Biochemist: The target is the transcriptional regulatory protein YycF from Rhodobacterales, possibly just one domain of it: MDRSYILLVEDEDNIALALEILLKRAGYEVHRIKTGAQALPNIRARRPALVLLDVTLPEASGYDICQQLHMDEDFSGIPVLLMTARATPVERRKALALGADAVLTKPFEIEDLLAEVTRLAPLHAPQATLQDQEAVRGN

The starting binder is a nanobody, numbered sequentially along its chain: DVQLQASGGGSVQAGGSLRLSCVASQNISNFIVMGWYRQVPGSQRERVALIFRDLILYAGSVEGRFTISRDNAKNSIYLQMNNLKPEDSAVYYCRATSRGSYWGQGTQVTVSS

The two are predicted to dock like this:
Amino acid sequence: MDRSYILLVEDEDNIALALEILLKRAGYEVHRIKTGAQALPNIRARRPALVLLDVTLPEASGYDICQQLHMDEDFSGIPVLLMTARATPVERRKALALGADAVLTKPFEIEDLLAEVTRLAPLHAPQATLQDQEAVRGN
Amino acid sequence: DVQLQASGGGSVQAGGSLRLSCVASQNISNFIVMGWYRQVPGSQRERVALIFRDLILYAGSVEGRFTISRDNAKNSIYLQMNNLKPEDSAVYYCRATSRGSYWGQGTQVTVSS
Repeated sequence: MDRSYILLVEDEDNIALALEILLKRAGYEVHRIKTGAQALPNIRARRPALVLLDVTLPEASGYDICQQLHMDEDFSGIPVLLMTARATPVERRKALALGADAVLTKPFEIEDLLAEVTRLAPLHAPQATLQDQEAVRGN
Repeated sequence: DVQLQASGGGSVQAGGSLRLSCVASQNISNFIVMGWYRQVPGSQRERVALIFRDLILYAGSVEGRFTISRDNAKNSIYLQMNNLKPEDSAVYYCRATSRGSYWGQGTQVTVSS
């Protein structure tokens, strides 16, 4: 299992750039795709340690992709972190019921992003403490 | 609908300074990413500076000379440009992203040698 590989599904280029830089500084390898249709083929080609998934995508719902990953035994154990512009308590419950492991509401804090990413895809196993230098590697 | 109004361009000699302002018609805390881009005739717009919460990024050509900042109370972002060079001459645009991206009107910066 490649502990450092994150698949990022985000159609906005400047958001994706910011996330790629933040996650690379934290020690992750990031592959970004722009559409939901590319998600499952890319996961099959190279299994990620985490899928960071925008709910709103041009041709597919992130909820549908999350549900497909959750229901398919071949993708069992891949954590999904959903990003959404709106996460009422109802919407958060829906996301978790569909198999998301966590939800971030945009705009989110960098610390909250990194805390969820390092929790869901720890670079070192087993983790005895919440992330040491890798989670806060800001040079 | 979101409106971004960029201003502060002008003419300056090399080594001089300018400060660009971009005022949004709504609360800028609602945007995920904001930034400054520039364009010379015949080229694509290039990213100059980007701000996402505490993350600030600069193009390598301007790092150390330019500073992006924001003032939530004034719904504004700024670009302080110091030690300007003739190659910094361009039309500068501000951009803000939430569900989609919005662009300000350009403001011309001209640096003479």

Structural biologist: All structures and outcomes here come from a computer model of the interface, and none is measured.

Biochemist: What does Gly100→Pro do in the binder's CDR3?

Structural biologist: It scores below the starting design. The glycine only grazes the target's Glu12, and with proline the model cannot place the binder confidently. The loop may need a backbone shape that proline's ring forbids. We keep glycine.

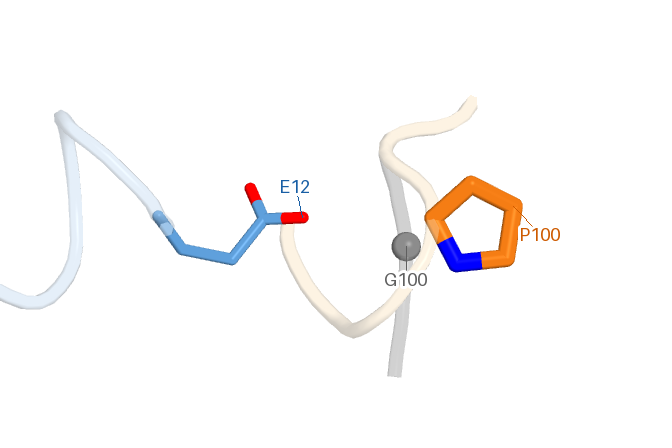
Gly100→Pro is laid onto the earlier design's pose near target Glu12, with the old residue gray, the new one orange and the target blue. Each close-up shows one of several predicted models, with close polar atoms joined by dashes; some don't hold up in repeat predictions, and the text doesn't count them.

Biochemist: And Ser29→Thr + Ser101→Thr, in CDR1 and CDR3?

Structural biologist: This mutant scores above the start and becomes the working design. Position 29 brushes target Pro107 either way, while 101 loses its hydrogen bond to target Glu12. The binder's Ile32 gains contact with target Phe108, and its Tyr37 replaces Thr97 in hydrogen bonding to target Asn14. Neither substitution can be credited alone.

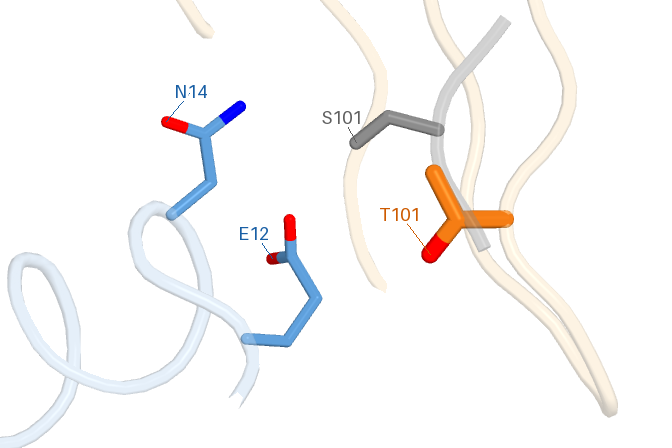
Ser101→Thr is shown with target Glu12 and Asn14.

Biochemist: How about Leu55→Ile in CDR2?

Structural biologist: It scores far below the working design, so leucine stays. Leu55 rests against Ala18 and Leu22 on a target helix, whereas the mutant has no reliable placement. Isoleucine is equally hydrophobic but branches closer to the backbone, which suggests that shape matters here.

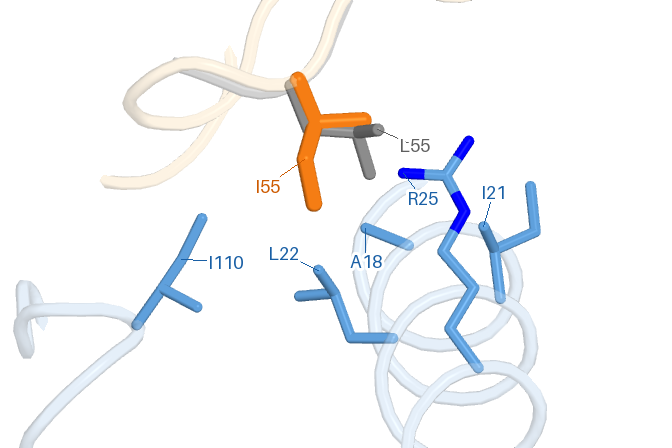
Leu55→Ile is laid onto the earlier design's pose beside target Ala18, Ile21, Leu22, Arg25 and Ile110.

Biochemist: What happens with Val33→Thr + Phe52→Trp?

Structural biologist: The pair scores far below the working design and is dropped. In CDR1, Val33 meets target Asn14; in CDR2, Phe52 lies among the target's hydrophobic Ile15, Ala18, Leu22, Phe108 and Ile110. The mutant's binding position is uncertain. Tryptophan may crowd that patch, or threonine's hydroxyl may be poorly accommodated, but we cannot separate the two.

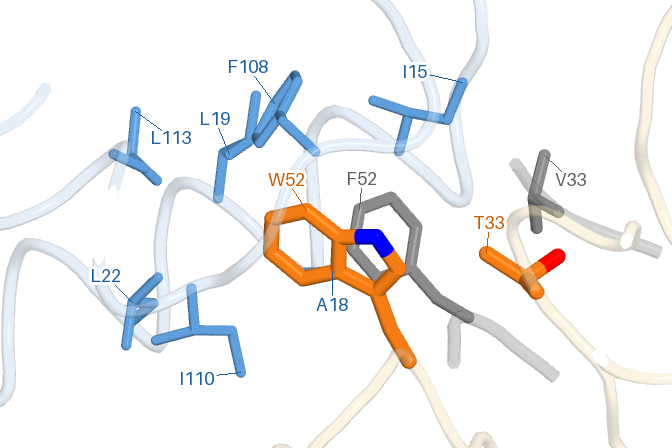
Val33→Thr + Phe52→Trp is shown with target Ile15, Ala18, Leu19, Leu22, Phe108, Ile110 and Leu113.

Biochemist: Where does Arg95→Phe in CDR3 land?

Structural biologist: Far above the working design, which it replaces. Arginine's salt bridge with target Glu12 gives way to a ring lying against target Asn14. The binder's Thr101 now hydrogen bonds to Glu12, and its Thr97 reaches target Ile15. A broad, uncharged surface seems to be worth more here than the charge pair.

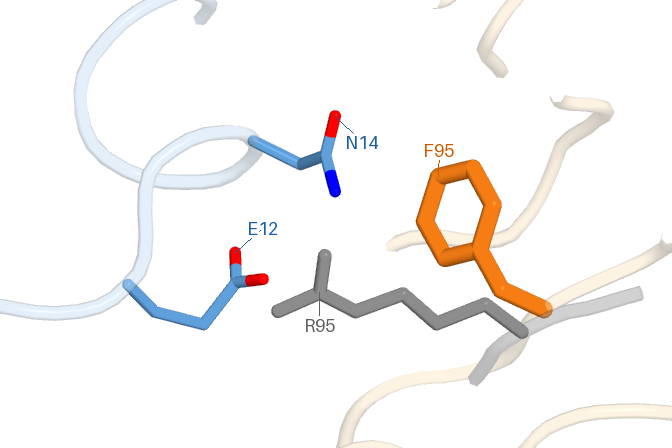
Arg95→Phe is shown with target Glu12 and Asn14.

Biochemist: And Phe95→Ser at that same position?

Structural biologist: That scores far below the phenylalanine version, which we keep. Serine hardly reaches target Asn14, and the binder's Arg47 loses its hydrogen bond to that residue. Merely removing arginine's charge is apparently not enough, and the ring's bulk probably contributes.

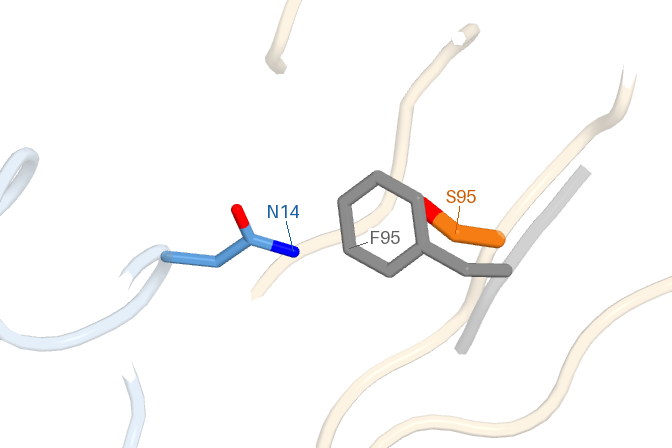
Phe95→Ser is shown with target Asn14.

Biochemist: What if we revert position 101, with Thr101→Ser?

Structural biologist: The mutant scores about level with the working design, and threonine stays. The hydrogen bond to target Glu12 fades to a light touch, while the binder's Val33 picks up target Ile15. That bond looks dispensable in this background.

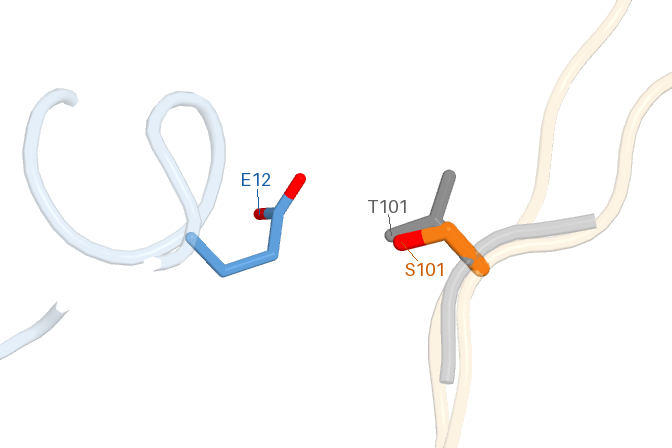
Thr101→Ser is shown with target Glu12.

Biochemist: How does Phe52→Ile fare?

Structural biologist: It scores far below the working design and is set aside. Isoleucine holds the target's Ala18 and Leu22 and adds Ile21, but loses Phe108 and Ile110. Phenylalanine seems to span the helix and this second part of the target in a way the smaller side chain cannot.

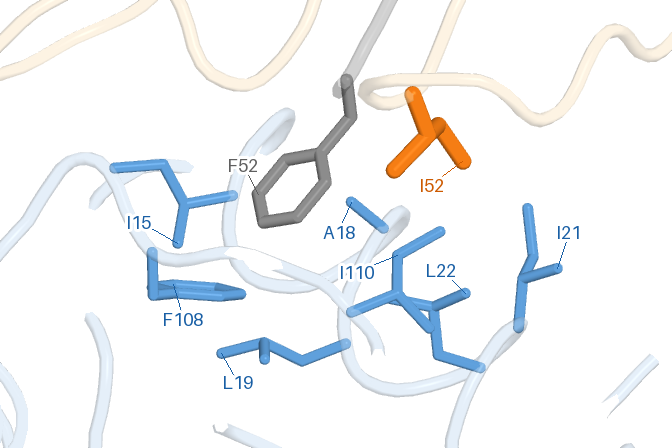
Phe52→Ile is shown with target Ile15, Ala18, Leu19, Ile21, Leu22, Phe108 and Ile110.

Biochemist: What about Leu55→Pro?

Structural biologist: Proline scores far below leucine, so we leave it behind. It gives up the target's Ala18 and Leu22 and finds no lasting partner. The binder's neighboring Ile56 moves onto Ala18, and its backbone hydrogen bonds to target Arg25. CDR2 appears to rearrange without making up for leucine's fit.

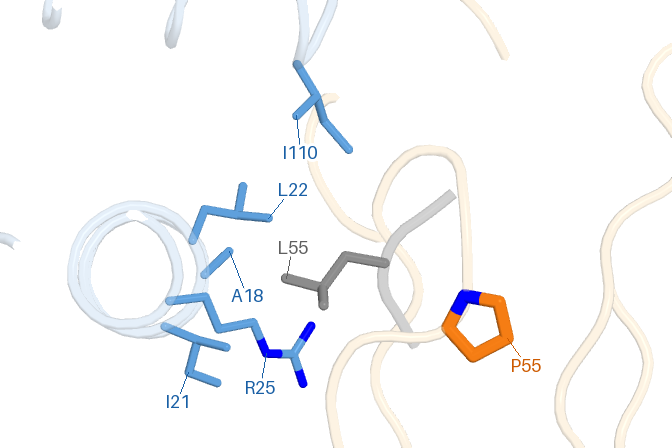
Leu55→Pro is shown with target Ala18, Ile21, Leu22, Arg25 and Ile110.

Biochemist: What does Asn30→Asp do in CDR1?

Structural biologist: It scores neither above nor below the working design to any real extent, and is not adopted. Both side chains just skim target Pro107, so the new negative charge probably has little to interact with.

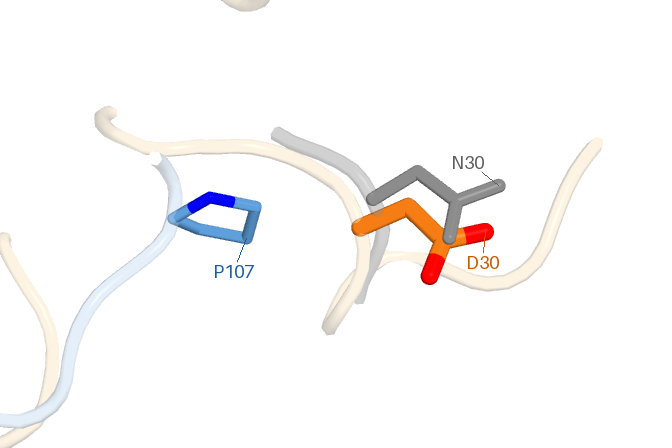
Asn30→Asp is shown with target Pro107.

Biochemist: And Leu55→Phe?

Structural biologist: This falls far below the working design, and leucine remains. The ring keeps the target's Ala18 and Leu22 and adds Ile21 and Arg25, but the binder's Phe52 loses Leu22. The extra bulk may displace that neighbor. Together with isoleucine and proline, this points to a site that suits leucine's particular shape, however much surface a replacement touches.

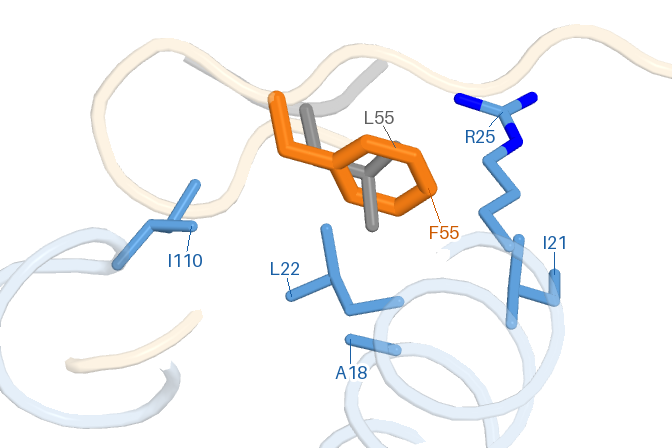
Leu55→Phe is shown with target Ala18, Ile21, Leu22, Arg25 and Ile110.

Biochemist: How does Asn30→Glu compare?

Structural biologist: It scores about the same as the working design, so asparagine stays. Glutamate also makes only glancing contact with target Pro107. The binder's Ile32 loses target Phe108 while its Arg53 settles against target Glu109, with no evident net effect.

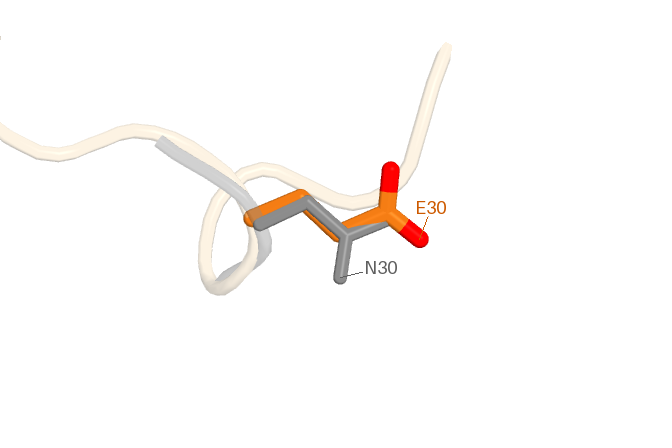
Asn30→Glu is shown with no target residue close enough to be drawn.

Biochemist: And next door, Thr29→Val?

Structural biologist: The score is essentially unchanged, and we retain threonine. Valine swaps a hydroxyl for a methyl group and stays at the fringe of target Pro107. The hydroxyl seems to contribute little.

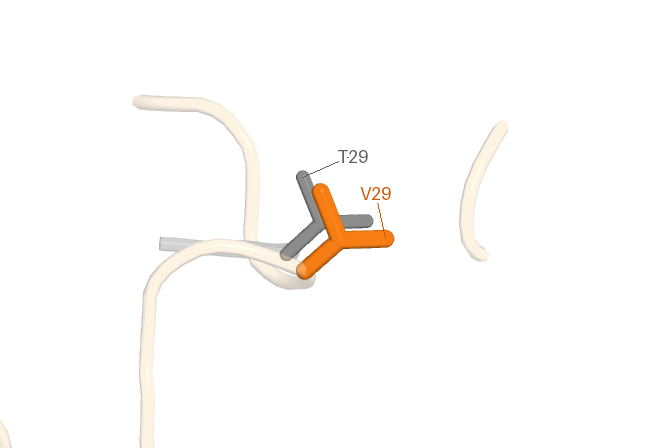
Thr29→Val is shown with no target residue near enough to be drawn.

Biochemist: What comes of Leu50→Lys + Arg53→Gln, both in CDR2?

Structural biologist: Together they score far below the working design and are discarded. Leu50 lies against target Asn14. Arg53 forms a salt bridge with target Glu109, hydrogen bonds to the backbone of Pro107 and Phe108, and leans on Pro107 and Ile110. The mutant yields no trustworthy arrangement. Glutamine cannot form that salt bridge, and lysine brings charge to a contact made by a hydrophobic residue; either could be responsible.

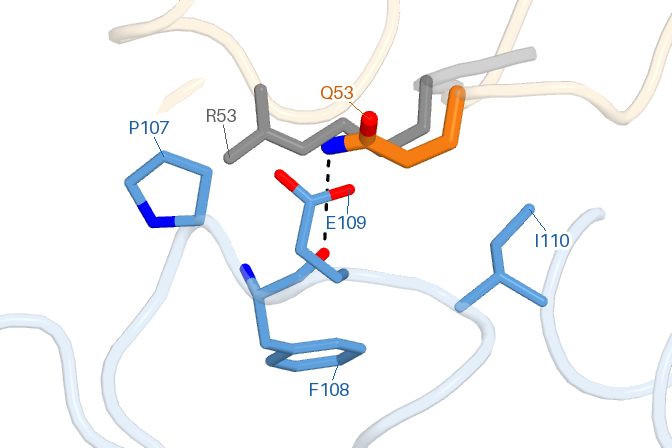
Arg53→Gln is shown with target Pro107, Phe108, Glu109 and Ile110.

Biochemist: And Arg53→Pro on its own?

Structural biologist: It scores below the working design, so we keep arginine. Proline still touches target Pro107, but the salt bridge and backbone hydrogen bonds vanish. The binder's Asp54 gains a hydrogen bond to the target's Ile110 backbone, yet sits near the like-charged Glu109. This target loop seems to favor a positive hydrogen bond donor, though proline may also distort CDR2.

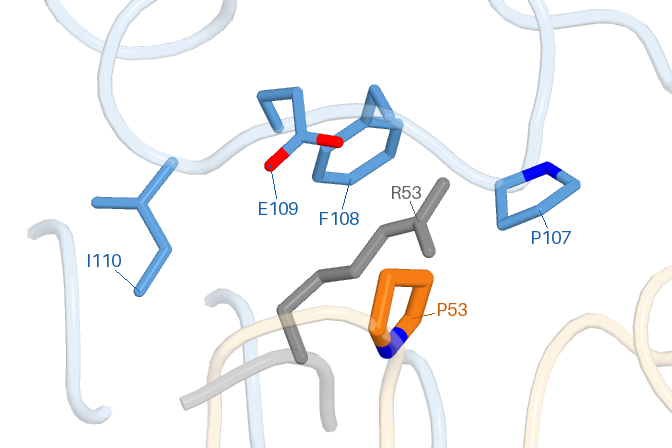
Arg53→Pro is shown with target Pro107, Phe108, Glu109 and Ile110.

Biochemist: What does Ile32→Met do in CDR1?

Structural biologist: Methionine scores above isoleucine, giving a new working design. Both contact the target's Ile15, Lys106, Pro107 and Phe108. The binder's Val33 gains Ile15, while its Arg53 lets go of Pro107. These contacts do not clearly explain the gain, though a flexible, unbranched chain may fit the space more comfortably.

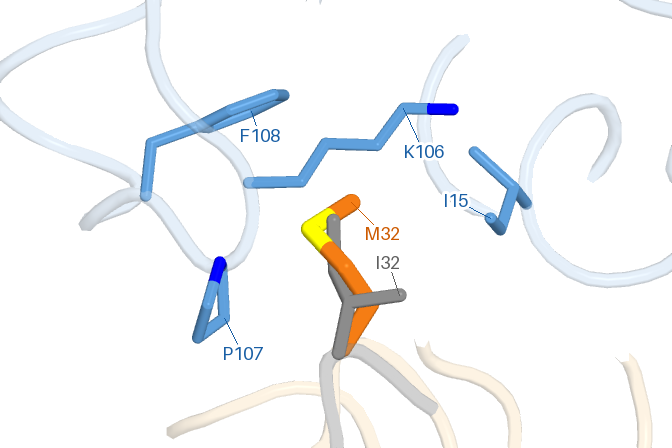
Ile32→Met is shown with target Ile15, Lys106, Pro107 and Phe108.

Biochemist: And Leu50→Ser + Thr97→Arg?

Structural biologist: That mutant scores far below the working design and is not kept. Position 50 is only in light contact with the target before and after. Thr97 sits against the target's Glu12 and Ile15, whereas arginine loses Ile15 and comes near the positive Lys106. The binder's hydrogen bonds from Arg47 to target Asn14 and from Thr101 to Glu12 also disappear. Repulsion is plausible, but the loss of leucine may matter too.

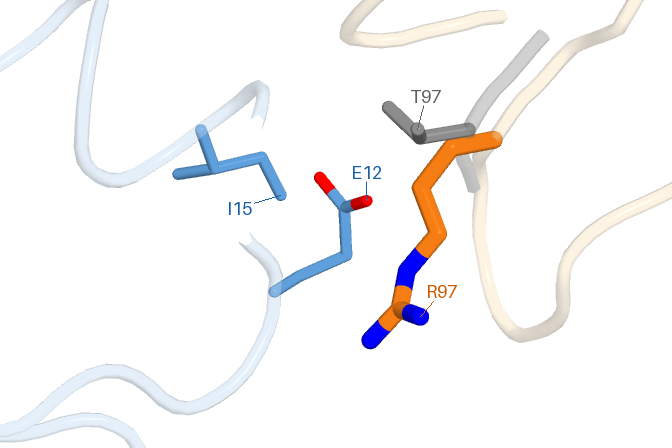
Thr97→Arg is shown with target Glu12 and Ile15.

Biochemist: Which design comes out best overall?

Structural biologist: The one carrying Ser29→Thr + Ile32→Met + Arg95→Phe + Ser101→Thr, which scores far above the start and has a confidently predicted interface. Its sequence is: DVQLQASGGGSVQAGGSLRLSCVASQNITNFMVMGWYRQVPGSQRERVALIFRDLILYAGSVEGRFTISRDNAKNSIYLQMNNLKPEDSAVYYCFATSRGTYWGQGTQVTVSS

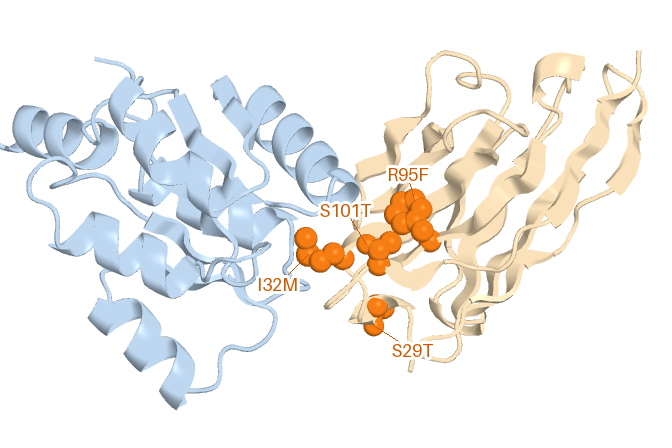
The whole final complex has the target in pale blue, the binder in pale orange and the side chains that differ from the start as orange spheres.

Biochemist: So what does this target want from a binder?

Structural biologist: The predictions favor closely fitted hydrophobic side chains over the target's helix and the loop around Phe108. On the binder, that means phenylalanine at 52 to span both, leucine at 55 against Ala18 and Leu22, and methionine at 32 between Ile15 and the loop. Val33 and Leu57 also cover the helix, though neither is tested alone.

Around the target's Asn14, the model prefers the binder's Phe95, alongside hydrogen bonds from framework Tyr37 and Arg47, with Thr97 against target Glu12 and Ile15. Positive charge is favored at binder position 53, facing target Glu109 and the Phe108 backbone. Binder positions 29, 30 and 101 tolerate the modest changes tried.

The predictions argue against proline at 53, 55 or 100, isoleucine at 52 or 55, phenylalanine at 55, and arginine or serine at 95. Tryptophan at 52, threonine at 33, lysine or serine at 50, glutamine at 53 and arginine at 97 are suspect, but appear only in pairs. An extra contact or salt bridge is favored only when the surrounding side chains still fit.